How do you cover a patch of greasy side chains while also satisfying the polar groups around it? That is the problem at this site on an AsnC family transcriptional regulator, where a partly hydrophobic helix lies beside a strand whose backbone is open to hydrogen bonding.

The target sequence: MLDPAKVGAGLTVFARVWFKTQDAEVTLRFAEAVRRFPEVMECYLTTGECDAVLRIVTADLHSYWRFQADHLTRIPSVLSVKTDVPMETLKRSYELPVR

The starting design, a 92-residue minibinder: SNYYPPDEPGYDVITLERNKDGTITMYIYGQEFNVGKPIEELEEPKNDDPDVEIKRKGDVIVMKFKTEKAMADFMNALASGKVDKYFKKKSQ

Co-folded model of the target and the binder:
Amino acid sequence: MLDPAKVGAGLTVFARVWFKTQDAEVTLRFAEAVRRFPEVMECYLTTGECDAVLRIVTADLHSYWRFQADHLTRIPSVLSVKTDVPMETLKRSYELPVR
Amino acid sequence: SNYYPPDEPGYDVITLERNKDGTITMYIYGQEFNVGKPIEELEEPKNDDPDVEIKRKGDVIVMKFKTEKAMADFMNALASGKVDKYFKKKSQ
């Protein structure tokens, strides 16, 4: 297993993605495309204003911009992308809340 | 929004817009990034890097970069909130 810091995984961003159309084929093709990108750690179809939210890890913000420009926005189903760059992680937990 | 390359050959351009909530929206080649809160550090340009040119008009800052390295250095400084190389801190 590789240490994220040693392989240039120092930045996590959240990309909000809008699709050109809302049909199931578009969703399937998008899912297939993002599965090929090791930078994409998580991808969720959403019910909010955007169609999908991706958690993406790259070495830094410039590297993310290159990834977005060269790959993410070139997926045919993608209409637009807006990126949220988090300032600092205030909390992270892997424990499920059980009661 | 539809952002196209500027009419100035040999430069990469980043536009920064300060939002009312204190966050920064960065625009690069038509792509939008919502980036942290270095609000006070975006007051007055103090840059001495010859590959970087900074102009401010109100809540909008336009930066021009002669090299991709200069642009990358700024982008990464902005993401970390460490932009004091490019802007003065607001006085006490």

All structures and outcomes here are computed, and none has experimental confirmation.

At the start, the binder's third strand pairs with the target backbone at Thr83 and Val85, while its helix lies against target Leu61, His62 and Trp65. We compare each candidate with the reference, the best design so far.

Does E68Y enhance binding to the target?

Prediction: No, it is expected to reduce binding. Glu68, on the binder's helix, rests against target His62 and hydrogen-bonds to it. With tyrosine, the binder has no dependable placement. A bulky, neutral ring may be a poor substitute for a carboxylate beside that histidine.

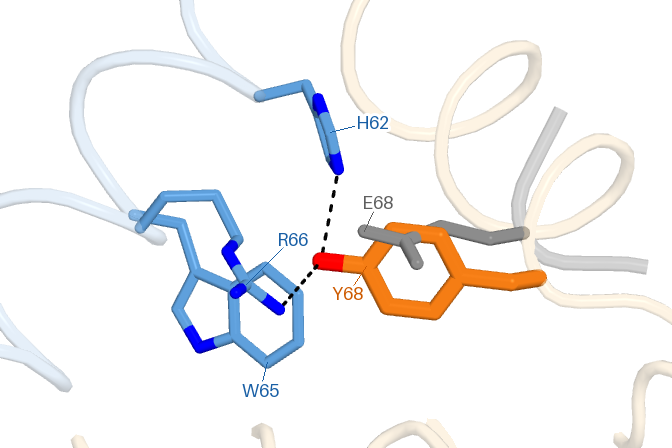
E68Y near target His62, Trp65 and Arg66, with the old side chain gray, the new one orange and target residues blue. These views use one predicted model apiece and draw its polar contacts as dashes; the text counts only contacts that most of the models share.

Would dropping Q31N/G36S from the panel mean missing a better binder?

Prediction: No, modelled binding declines. Binder Gln31, on the third strand, hydrogen-bonds to target Gln68, while the binder's loop residue Gly36 grazes target Val85 and Met87. The candidate sits differently, and neither new residue keeps a steady contact. Asparagine may be too short to reach, but this pair cannot separate the two effects.

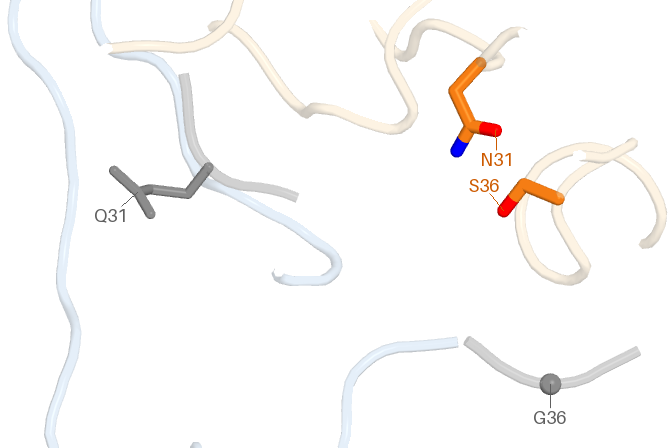
Q31N/G36S, with the old binder laid onto the new pose.

Where does N76K belong: stronger binder, weaker binder or no change?

Prediction: Weaker binder. On the binder's helix, Asn76 hydrogen-bonds to target Asp60 and to the backbone of Leu61 and His62. Lysine might seem a natural partner for aspartate, yet the pose shifts and Lys76 finds no lasting contact. A short amide probably suits this spot better than a long, charged chain.

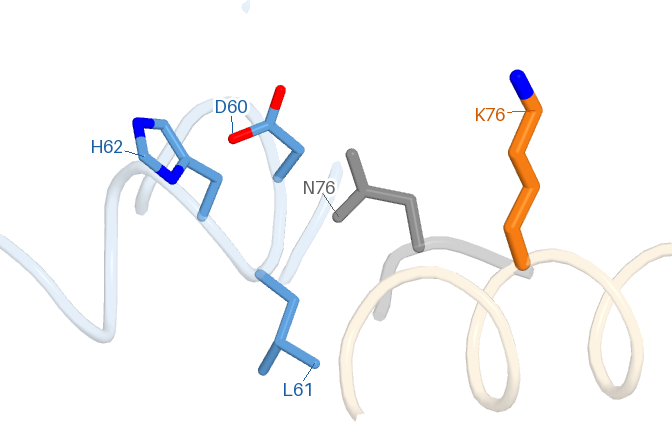
N76K beside target Asp60, Leu61 and His62.

Is E32D/G36S an upgrade?

Prediction: No, a downgrade. Binder Glu32 lies against target Lys82 and pairs backbone to backbone with target Thr83. The candidate adopts another pose, with neither Asp32 nor Ser36 steadily engaged. Aspartate keeps the charge, so lost reach may matter, though neither replacement is tested alone.

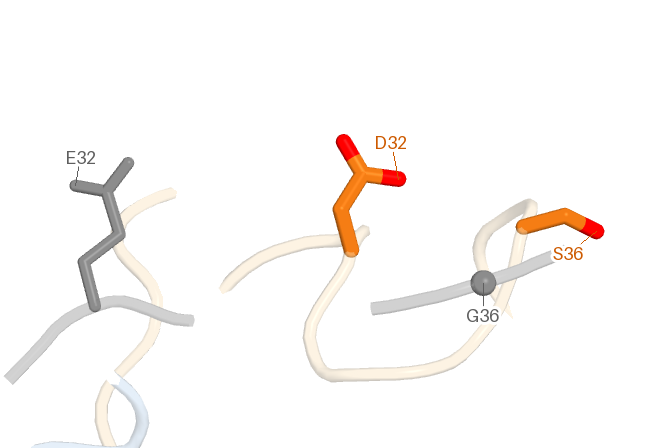
E32D/G36S, with the old binder superimposed on the new pose.

What is the verdict on E32V/N76H?

Prediction: Strongly detrimental. The binder gives up both the glutamate beside target Lys82 and the amide bonded around target Asp60, and no reliable arrangement emerges. Valine carries no charge and histidine presents its polar atoms differently, so either could contribute.

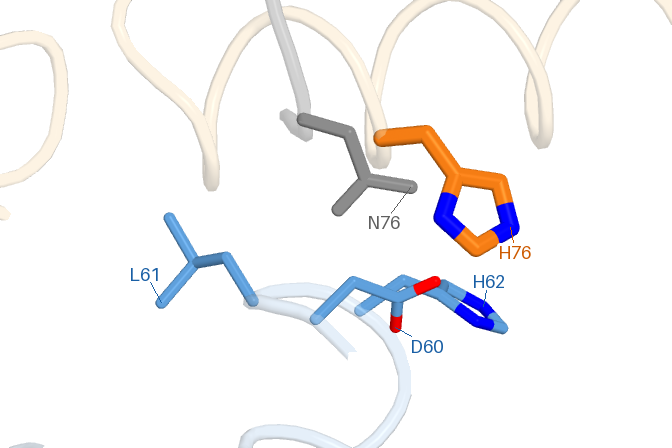
N76H near target Asp60, Leu61 and His62, with the candidate laid onto the reference pose.

Does Y29R/Q31N enhance binding?

Prediction: No, computed binding falls. In the reference, the binder's loop residue Tyr29 leans on target Trp65, and binder Gln31 reaches target Gln68. Neither replacement holds a contact in the altered pose. Both candidates containing Q31N fare worse, which casts suspicion on it, but losing the aromatic contact is also a plausible cause.

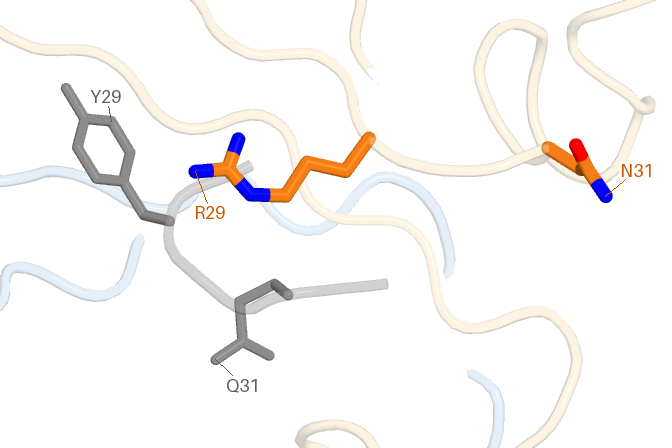
Y29R/Q31N, with the old binder overlaid on the new pose.

If we leave M75R out of the panel, do we miss a better binder?

Prediction: No, expected binding drops sharply. Met75 extends from the binder's helix to target Leu61, His62 and Trp65. With arginine, the complex cannot be modelled with confidence. The likely difficulty is burying a charge in largely nonpolar surroundings, although shape may matter too.

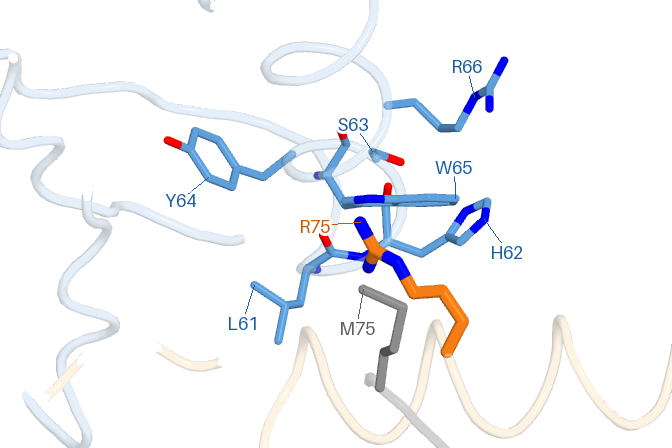
M75R on the reference pose, among target residues including Leu61, His62 and Trp65.

Which bin takes M71S: stronger, weaker or unchanged?

Prediction: Weaker binder. Binder Met71, a helical turn from Met75, covers part of target Trp65. Serine leaves the binder's position uncertain, presumably because it is too short and polar to cover the indole ring.

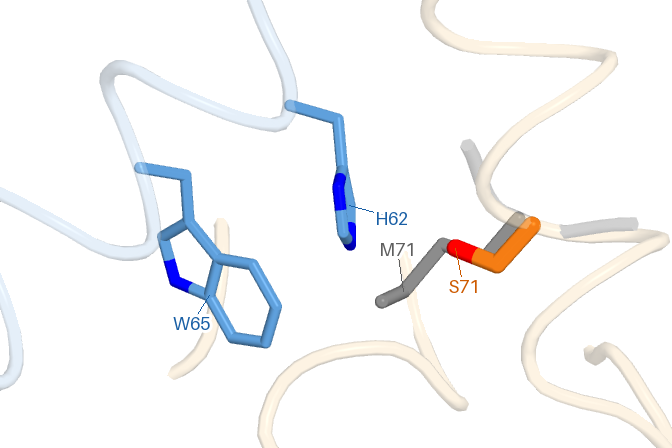
M71S near target His62 and Trp65, with the candidate laid onto the reference pose.

Is F33Q an upgrade?

Prediction: No, a downgrade. From the binder's third strand, Phe33 nestles among target Leu61, Tyr64, Trp65 and Thr83, spanning the target's helix and strand. Gln33 makes no persistent contact, and the binder settles differently. This junction appears to favor a broad hydrophobic ring over a flexible amide.

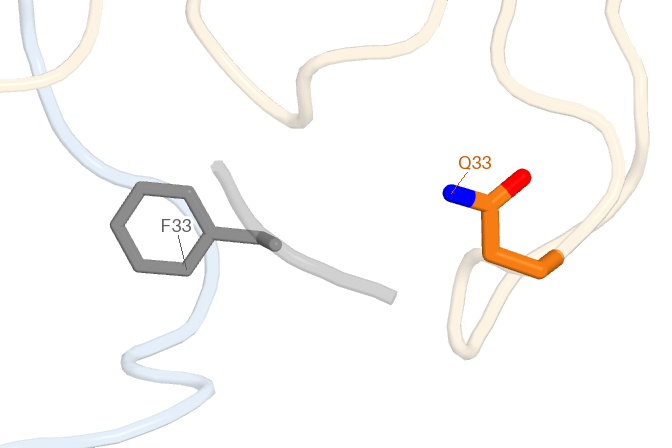
F33Q, with the old binder laid onto the new pose.

Your verdict on M75L?

Prediction: Strongly detrimental. Leucine preserves the hydrophobic character of binder Met75, yet the fit against target Leu61, His62 and Trp65 gives way to an uncertain placement. Charge alone therefore cannot explain this position's sensitivity. Methionine's unbranched, flexible chain may thread into a space that branched leucine cannot.

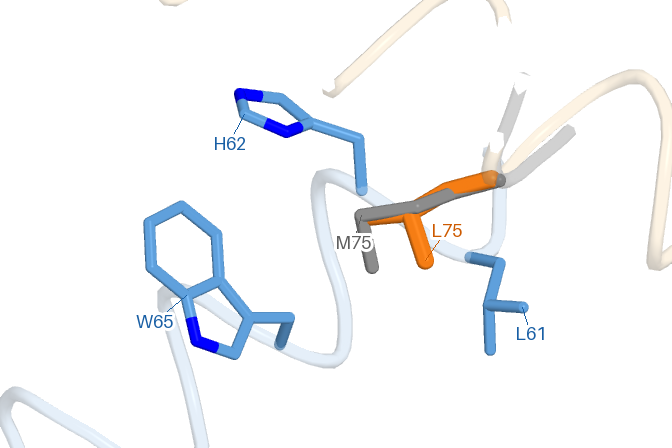
M75L beside target Leu61, His62 and Trp65.

Does A72I/N76E enhance binding?

Prediction: No, it greatly reduces modelled binding. On the binder's helix, Ala72 sits against target His62 and Asn76 bonds to target Asp60. The candidate has no trustworthy pose. Isoleucine could crowd the histidine and glutamate could repel the aspartate, but we cannot apportion the loss.

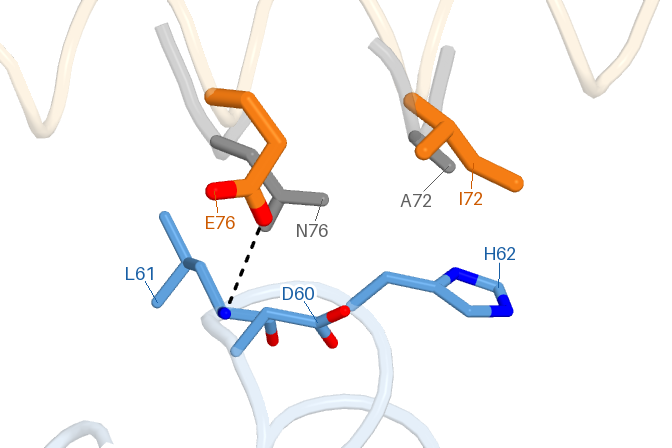
A72I/N76E near target Asp60, Leu61 and His62.

Would dropping V35F from the panel mean missing a better binder?

Prediction: Yes, keep it; it is expected to bind far better. Val35, on the binder's third strand, touches only target Val85. Phenylalanine retains that contact and also reaches target Leu61 and Met87. The larger ring probably fills hydrophobic space that valine leaves open between the target's helix and strand. V35F is carried forward into the new reference.

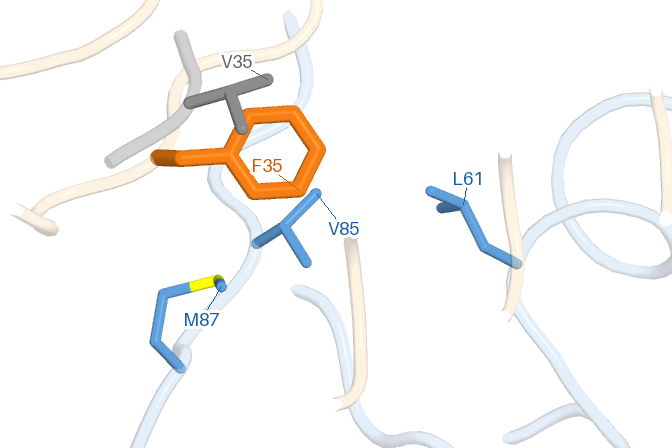
V35F among target Leu61, Val85 and Met87.

Where does G36S/S80K belong: stronger binder, weaker binder or no change?

Prediction: Stronger binder. Where binder Gly36 only brushes the target, Ser36 pairs backbone to backbone with target Val85 and hydrogen-bonds to the backbone of target Met87. On the binder's helix, Ser80 has no regular contact, and Lys80 just skims that same methionine, which binder Ile39 now also rests against.

Extended strand pairing seems the likelier explanation, although neither replacement is isolated. G36S also appears in two earlier losing candidates, with other partners and without Phe35, so it does not guarantee a gain. Both replacements join V35F in the reference.

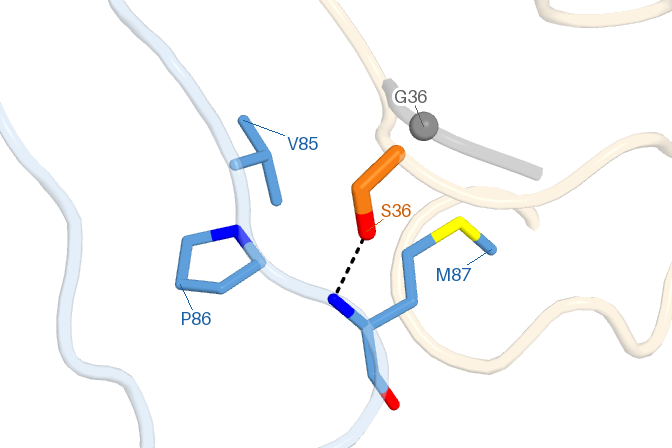
G36S alongside target Val85, Pro86 and Met87.

Is N34L an upgrade?

Prediction: No, a downgrade. In the current reference, binder Asn34 pairs with the backbone of target Thr83 and Val85 and hydrogen-bonds to target Asp84. Leucine preserves the strand pairing but loses the bond to aspartate. The salt bridge from binder Glu32 to target Lys82 also disappears, while binder Ser36 gains a hydrogen bond to the target's Val85 backbone. The polar losses apparently outweigh that gain, and the reference stands.

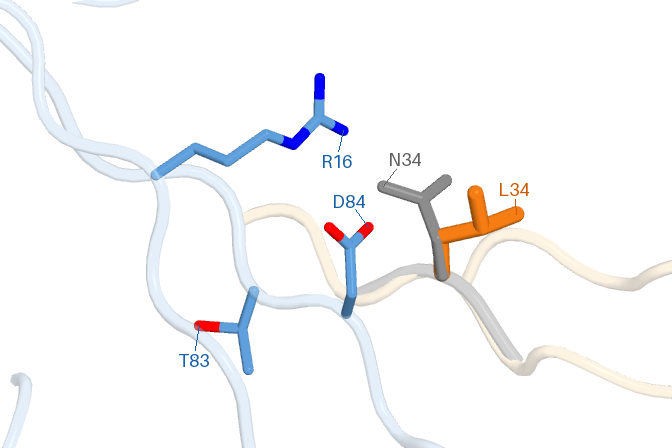
N34L near target Arg16, Thr83 and Asp84.

What is the verdict on F33Q/S36M?

Prediction: Strongly detrimental. The binder loses the ring lodged among target Leu61, Tyr64, Trp65, Thr83 and Val85, along with the serine bonded to the target backbone. No convincing pose remains. F33Q is already unfavorable alone in the starting design, so it probably contributes here, while the share of S36M is unknown.

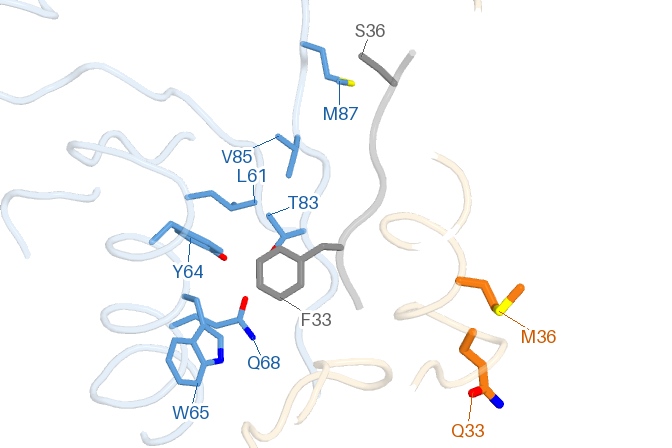
F33Q/S36M on the reference pose, with target residues including Leu61, Tyr64, Trp65, Val85 and Met87.

Does M75F enhance binding?

Prediction: No, computed binding is far weaker. Binder Phe75 still touches target Leu61, His62 and Trp65, as methionine does, and binder Ser36 gains a hydrogen bond to the target's Val85 backbone. But binder Asn76 loses its bonds to target Asp60 and the His62 backbone. The rigid ring may push its neighbor out of position, so keeping the same partners need not mean keeping the same fit.

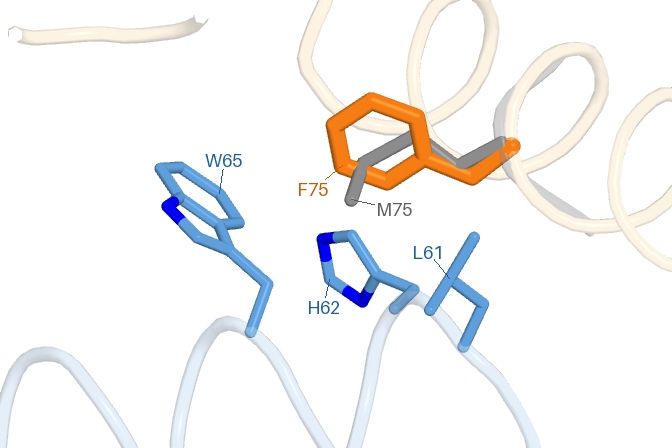
M75F against target Leu61, His62 and Trp65.

The best design overall carries V35F/G36S/S80K. It is predicted to bind far better than the starting design, and its interface is modelled with confidence.

Its sequence: SNYYPPDEPGYDVITLERNKDGTITMYIYGQEFNFSKPIEELEEPKNDDPDVEIKRKGDVIVMKFKTEKAMADFMNALAKGKVDKYFKKKSQ

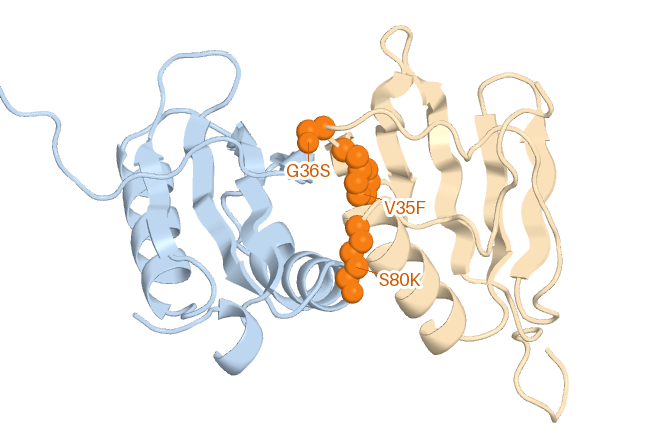
The whole final complex, with the target pale blue, the binder pale orange and the V35F/G36S/S80K side chains as orange spheres.

What, then, does this target want from a binder? The predictions favor a closely fitted hydrophobic center. Phenylalanines at binder positions 33 and 35 together cover target Leu61, Tyr64, Trp65, Val85 and Met87, while methionines at 71 and 75 lie against the target's helix. Position 75 looks especially demanding, since charged, branched and aromatic replacements all fare far worse.

Around that center, they favor well-placed polar groups. Binder positions 32, 34 and 36 pair with the target backbone, with glutamate at 32 facing target Lys82, asparagine at 34 facing target Asp84, and serine at 36, whose gain is seen only together with Lys80. On the binder's helix, Asn76 suits target Asp60 and the adjoining backbone, and Glu68 meets target His62 and, in the final design, forms a salt bridge with target Arg66.

The predictions argue against making the center polar, trading those polar side chains for greasy or aromatic ones, or putting a longer, charged residue at 76. They also lean toward keeping binder Tyr29, Gln31, Glu32 and the small Ala72, although that evidence comes only from paired replacements.